The target was an integrase from Flavobacteriaceae, and the sequence used may represent just one domain of it.

Target sequence: MKWSQALKDYTFYLKIERGLSQNSINSYVLDVEKLISFLEEKDINETAISITDETIREFIYNTSKHINERSQSRLISGLRSFFNYLVFEDYRPDNPLELIESPKIGRKLPDTLSEEEIDNLIKAIDLSKPEGERNRAC

Starting minibinder, 63 residues: PPSRRERRRHYMTLYIARQIRADGMRGAPQQARNYLEDDLFRSFMDDEDVELVRRAVMAELAQ

Modelled complex:
């Protein structure tokens, strides 16, 4: 799977399935684009499917020289969200950021979806039924 | 559980219908075609998917 296709799939998910604002979508996509630019700069030929935790650690180390801890934590969270999405779609078996820790968010994300994301998926599938009275807010 | 393909068709249908209702329903059939020709939507669908979603959008709007 090419990076451009992975980003297109992710953009569809964020916009159409999650209903995020364009500003939020742009922010999430920009985080992934920073990783892609790093891979290109370092001439690393890994895909969204094949990228390893070793390469992710190199990227995080590189960015740690240029941005503060808060910005680093947000970047790590954005990348973790992207790779959690790839696991959710069964595009890859694992999240390469699973064991990566930041100063304030060193917790593993859920294996597939958050509890809210699972609830939203279930309710979206059942929308053709007469039980549309429960709100779909996430 | 629904397939990825079925899930994507469902969410496309709801999204497109919501946008058309927000825009006042004028030319709803052409608005639906315009969404389904957009690169973001079209890249996830074959011709059968496009027709299924188009019909589902029109059915949704008729409610």
């Amino acid at each position: 799977m090419k990076w451009s296709q992975a980003l297109k799939d992710y953009t569809f998910y964020l916009k159409i399935e999650r209903g995020l604002s364009q500003n939020s979508i742009n922010s999430y996509v920009l985080d992934v684009e920073k990783l892609i630019s790093f891979l290109e700069e370092k001439d690393i030929n890994e895909t969204a499917i094949s990228i390893t935790d070793e390469t992710i650690r190199e990227f995080i180390y590189n960015t740690s020289k240029h941005i503060n801890e808060r910005s680093q934590s947000r970047l790590i969270s954005g990348l973790r969200s992207f790779f959690n999405y790839l696991v959710f779609e069964d595009y890859r078996p694992d999240n390469p950021l699973e064991l990566i820790e930041s100063p304030k968010i060193g917790r593993k994300l859920p294996d597939t979806l958050s509890e809210e994301e699972i609830d939203n998926l279930i309710k979206a599938i059942d929308l053709s039924k007469p039980e549309g009275e429960r709100n779909r807010a996430c | 559980p629904p397939s990825r393909r079925e899930r994507r068709r469902h969410y496309m249908t709801l999204y497109i219908a919501r946008q058309i209702r927000a825009d006042g329903m004028r030319g709803a059939p052409q608005q639906a075609r315009n969404y389904l020709e957009d690169d973001l939507f079209r890249s996830f669908m074959d011709d059968e998917d496009v027709e299924l979603v188009r019909r589902a959008v029109m059915a949704e709007l008729a409610q």

The site was mostly helical. Target F12 and I16 offered a hydrophobic patch, accompanied by acidic D9, E17 and E89, basic K8 and K15, and aromatic F88 and Y91. The binder met this surface with helices 1 and 3.

Every structure here was predicted, and every binding outcome was inferred from those structures without any measurement. Each variant was compared with its parent sequence, the best design up to that point.

## Variant 1: R7Y, Y11N, D39Y

Together, R7Y, Y11N and D39Y were predicted to be strongly deleterious. In helix 1, binder R7 had formed salt bridges with target E17 and E89, and binder Y11 had rested against target I16 and E17. In helix 3, D39 had paired with target K8. The variant had no reliable pose, and no single edit could be blamed.

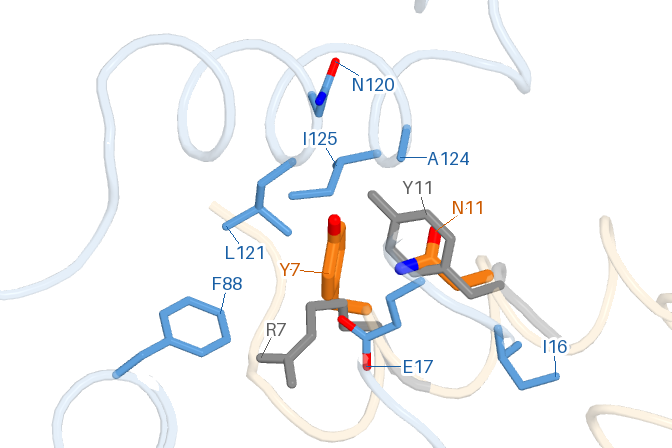
R7Y and Y11N overlaid on the parent pose, with old side chains in gray, new ones in orange and target residues, including I16, E17 and F88, in blue. In every panel, a dashed line is a polar contact in that particular model; the text counts only contacts that most of the models share.

## Variant 2: R8L

The R8L variant was predicted to bind far worse. From helix 1, R8 had bridged target D9 and E89, hydrogen-bonded to target Y91 and lain against target F12. Leucine retains hydrophobic bulk but cannot make those polar interactions, which probably explained why the binder could no longer be placed with confidence.

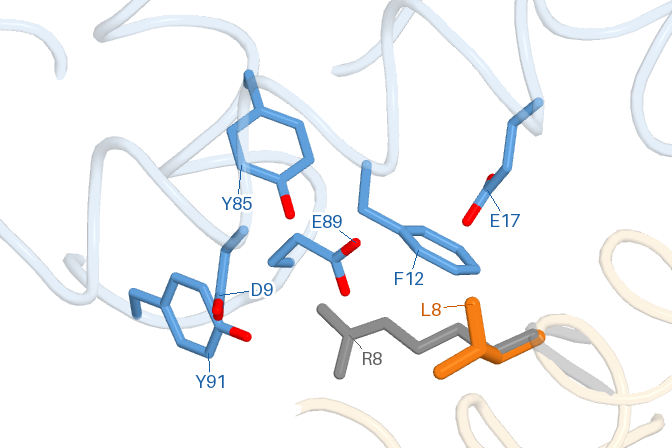
R8L overlaid on the parent pose, near target D9, F12, E89 and Y91.

## Variant 3: L40Y

L40Y, in helix 3, was predicted to be highly deleterious. Leucine had packed against target F12. Tyrosine kept that contact, hydrogen-bonded to the same residue's backbone and reached target K8, which also gained a hydrogen bond from binder S43. The pose shifted, however, suggesting that the larger ring did not fit the original arrangement.

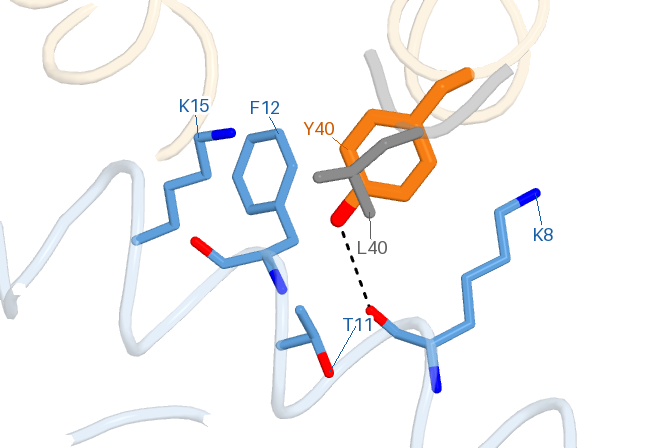
L40Y with target K8, T11, F12 and K15.

## Variant 4: Y15R

With Y15R, predicted binding was much worse. This helix 1 tyrosine had lain against target K15 and I16, and no dependable pose emerged without it. Arginine probably both gave up aromatic packing and brought a positive charge close to the target lysine.

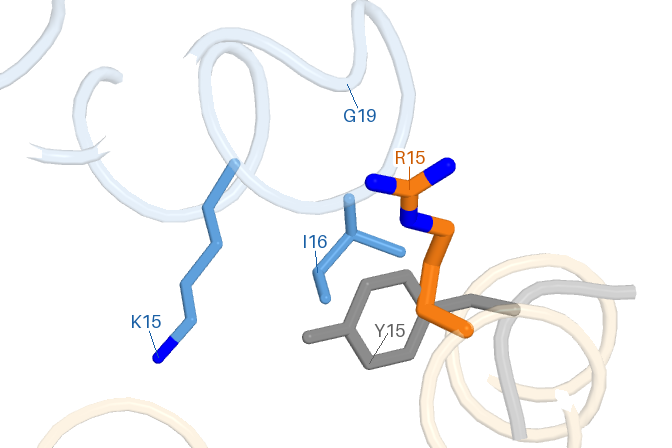
Y15R with target K15, I16 and G19.

## Variant 5: R8Y, L14P, L40K

The combination of R8Y, L14P and L40K was predicted to be strongly deleterious, and its placement was uncertain. It removed the arginine that paired with target D9 and E89 and put a charge where leucine had met target F12. Binder L14 had made no stable contact, but proline there could have disrupted helix 1. Any of these might have contributed.

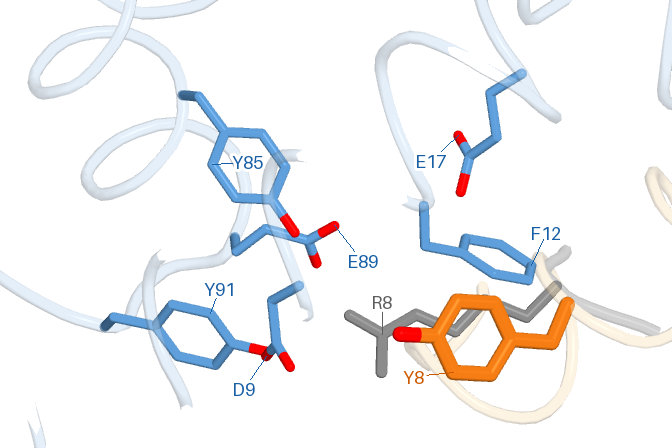
R8Y overlaid on the parent pose, near target D9, F12, E89 and Y91.

## Variant 6: Y11I, Y15R, S43N

A variant carrying Y11I, Y15R and S43N was predicted to bind far worse. Both binder tyrosines had covered target I16, whereas S43 in helix 3 had only grazed target K8. No convincing complex was obtained. Because Y15R alone had had a similar effect, little could be learned about the other two edits.

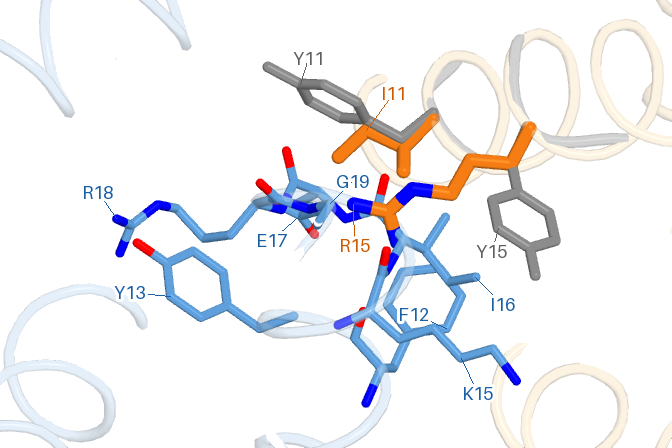
Y15R and Y11I overlaid on the parent pose, near target F12, K15, I16 and E17.

## Variant 7: R7E

The charge reversal R7E was predicted to be severely deleterious. Binder R7 had paired with target E17 and E89 and leaned on target F88. Glutamate would be expected to repel both acids, consistent with the lack of a well-defined pose.

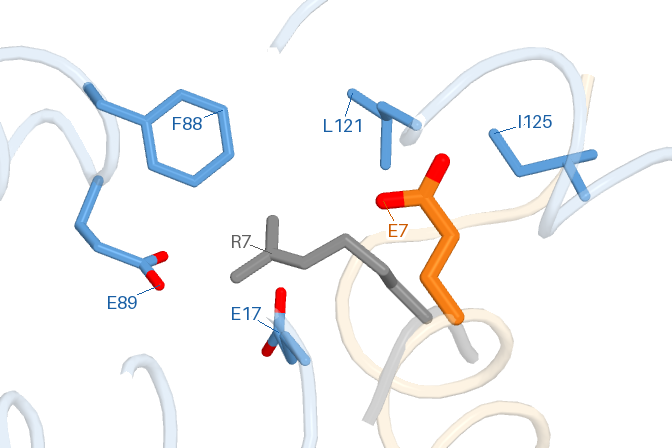
R7E overlaid on the parent pose, near target E17, F88 and E89.

## Variant 8: R4H

R4H, early in helix 1, made predicted binding much worse. Arginine had held target E89 through both a salt bridge and a backbone hydrogen bond, while packing against target Y91. Histidine is shorter and mostly uncharged, so it probably could not do the same, and the binder's position became uncertain.

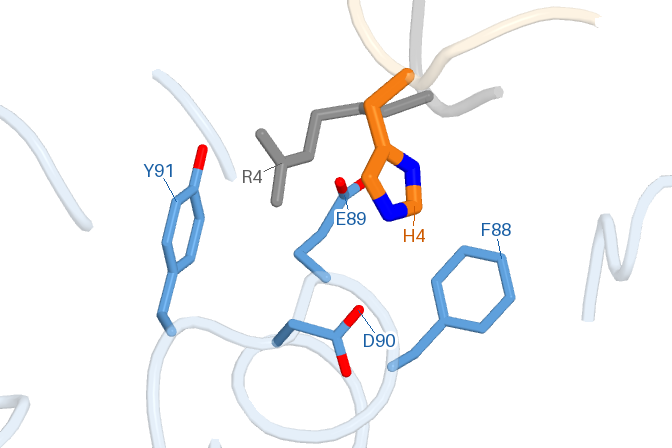
R4H with target F88, E89, D90 and Y91.

## Variant 9: R4W

R4W was also predicted to be strongly deleterious, again without a trustworthy pose. Tryptophan offers ample surface for packing against target Y91 but no charge for target E89. Together with R4H, this suggested that a ring could not replace arginine's charged tip.

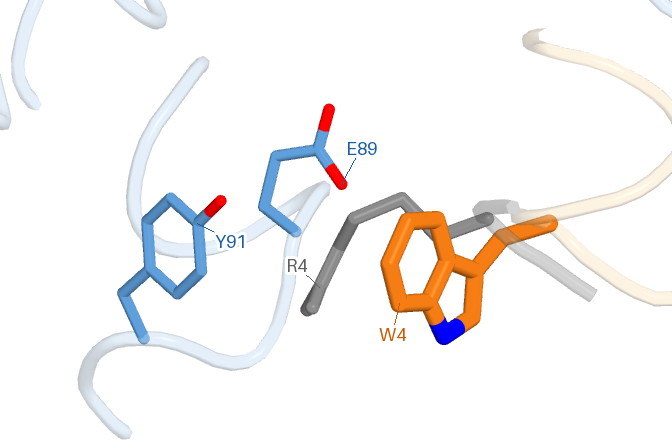
R4W overlaid on the parent pose, near target E89 and Y91.

## Variant 10: M12A

M12A, in helix 1, was predicted to be beneficial and was carried forward. Methionine had packed against target F12, whereas alanine only brushed target F12 and I16. Meanwhile, binder L40 gained contact with target I16, and binder F41 with target F12. The smaller side chain may have let helix 3 settle more fully onto the hydrophobic patch.

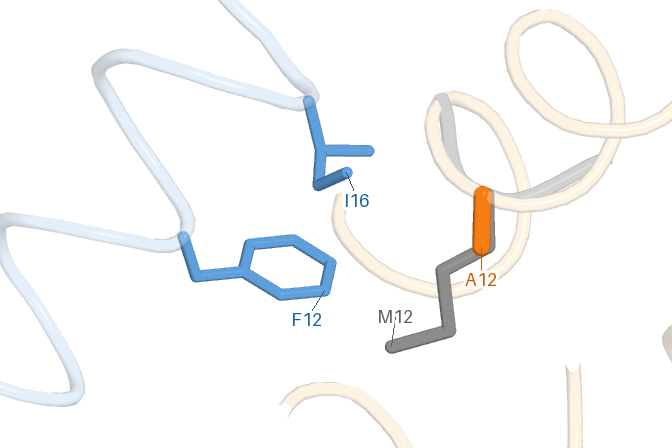
M12A with target F12 and I16.

## Variant 11: D46T

The loop edit D46T was predicted to be neutral and was not kept. Neither side chain made a persistent contact with the target. The salt bridge between binder D39 and target K8, seen in the starting design, reappeared without evident benefit.

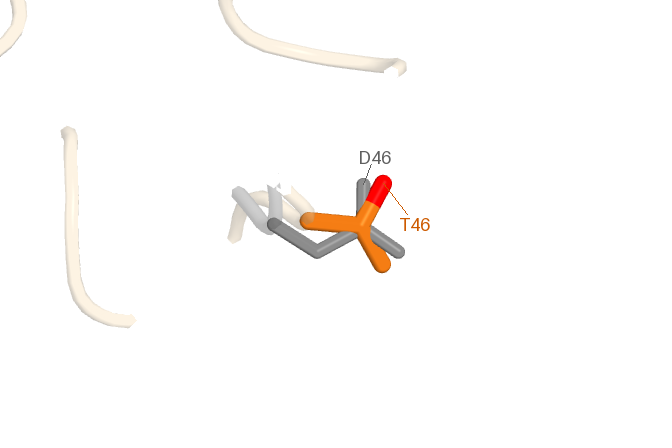
D46T with the parent overlaid on the new pose and no target residue near enough to draw.

## Variant 12: A12P

The A12P variant was predicted to bind far worse. Alanine had made only glancing contact with target F12 and I16, so lost packing hardly explained why no clear pose remained. More likely, proline distorted helix 1, since it lacks the backbone hydrogen-bond donor that a helix uses.

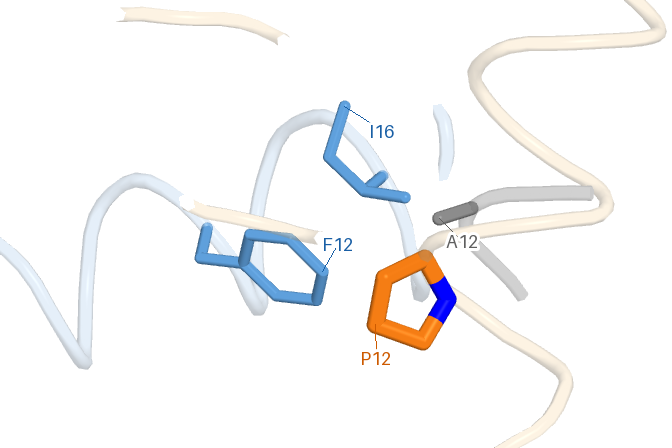
A12P overlaid on the parent pose, near target F12 and I16.

## Variant 13: F44H

With F44H, in helix 3, the design was predicted to bind better, and the edit joined M12A in the parent sequence. Histidine preserved phenylalanine's packing against target K8, D9 and F12 and added a hydrogen bond to target D9. Binder R8 also regained its salt bridge with target E89. A polar ring seemed to suit this partly charged edge of the patch.

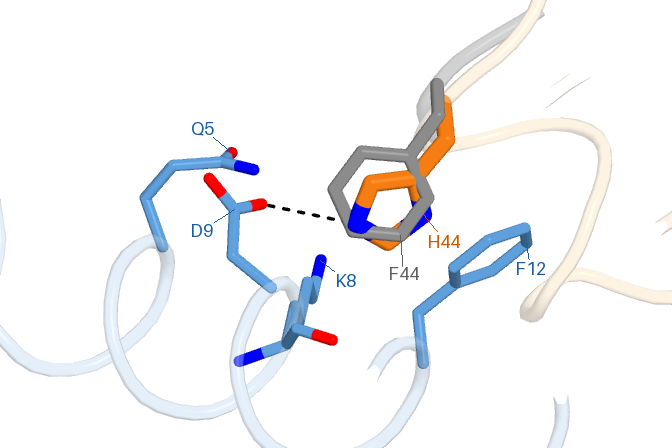
F44H with the parent overlaid on the new pose, near target Q5, K8, D9 and F12.

## Variant 14: R18Y

R18Y was predicted to be neutral, leaving the parent sequence unchanged. Although this position lay in helix 1, neither arginine nor tyrosine consistently touched the target, which probably explained the tolerance.

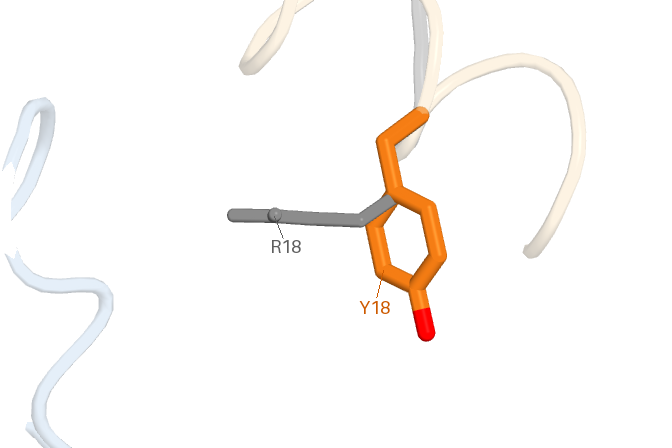
R18Y with the parent overlaid on the new pose and no target residue within drawing range.

## Variant 15: Y11H, F41I, E60R

Y11H, F41I and E60R were jointly predicted to be beneficial, and all three were carried forward. Binder H11 packed against target I16 and E17, as tyrosine had. Binder I41 retained contact with target I16 but not F12, and binder L40 lost contact with target I16. Position 60, in helix 4, had no lasting contact before or after. These contacts did not explain the gain, and no edit could be credited individually.

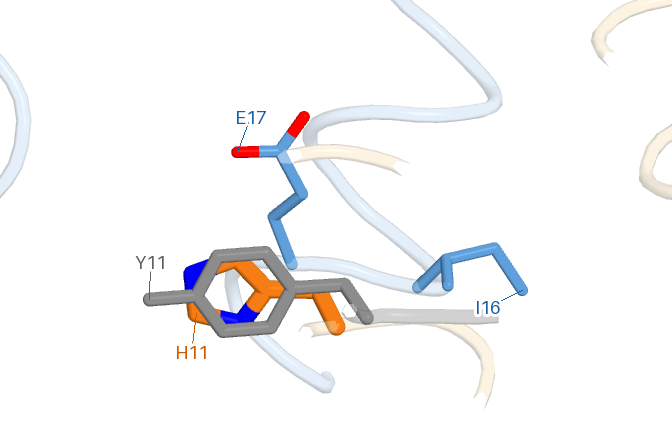
Y11H with target I16 and E17.

## Variant 16: H11M

Predicted binding was about the same with H11M, so histidine stayed. Methionine kept the contact with target E17 but lost that with target I16, suggesting that a ring was not essential at binder position 11.

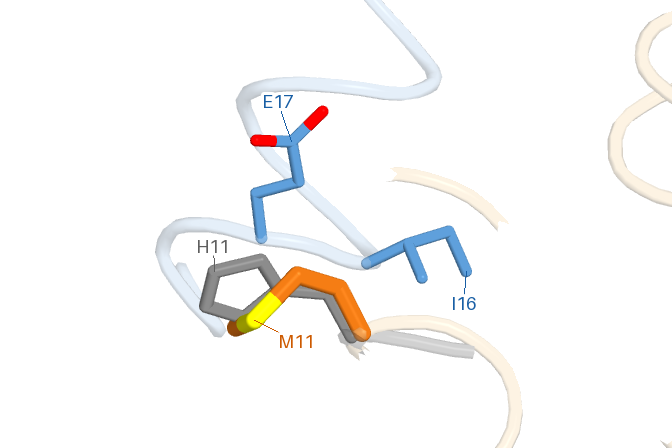
H11M with target I16 and E17.

## Variant 17: L40Y

In the updated parent sequence, L40Y was again predicted to be highly deleterious. Leucine had nestled against target T11, F12 and K15, of which tyrosine retained only F12. The pose shifted here too, supporting the inference that tyrosine fitted this position poorly.

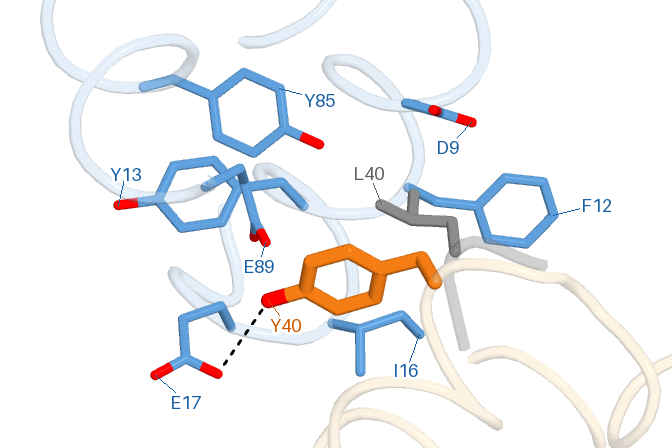
L40Y with the parent overlaid on the new pose, shown with target residues including F12, Y13 and I16.

## Variant 18: R4E

The R4E variant was predicted to bind much worse. Glutamate hydrogen-bonded to target Y91, but replaced the salt bridge to target E89 with two neighboring negative charges. Binder R7 also lost its packing against target E17 and F88, and binder R8 its salt bridge with target E89. Repulsion at one position appeared to unsettle the nearby arginines.

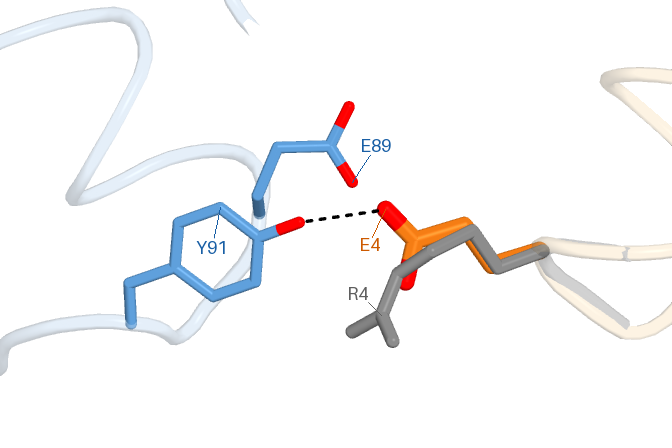
R4E with the parent overlaid on the new pose, near target E89 and Y91.

## The final design and what the target favored

The best design was variant 15, which carried Y11H, M12A, F41I, F44H and E60R. It was predicted to bind far better than the starting design, with a confidently modelled interface.

Final sequence: PPSRRERRRHHATLYIARQIRADGMRGAPQQARNYLEDDLIRSHMDDEDVELVRRAVMARLAQ

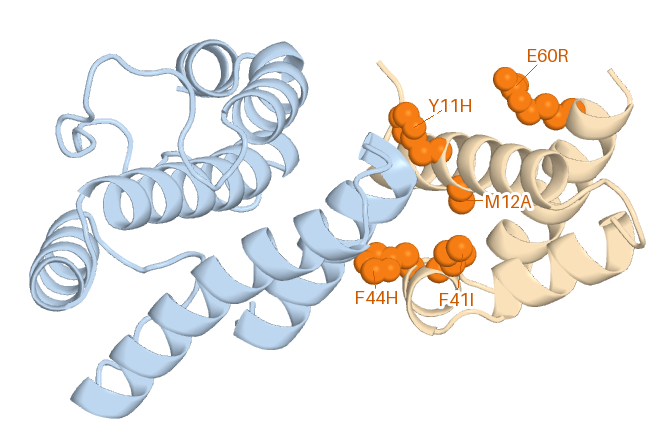
The final complex, with the target in pale blue, the binder in pale orange and side chains that differ from the start as orange spheres.

The predictions favored arginines at binder positions 4, 7 and 8, where long, positive side chains reached target D9, E17 and E89. Around target F12 and I16, they favored tyrosine at binder position 15, leucine at 40 and a small, helix-friendly alanine at 12. Binder position 44 did better with histidine, which could both pack and hydrogen-bond to target D9. There was more latitude at binder positions 11 (tyrosine, histidine or methionine) and 41 (phenylalanine or isoleucine), while the edits at 18 and 46, outside the interface, mattered little.

The predictions argued against removing or reversing the charge of the three interface arginines, putting arginine at binder position 15 beside target K15, enlarging binder L40 to tyrosine, or placing proline within helix 1.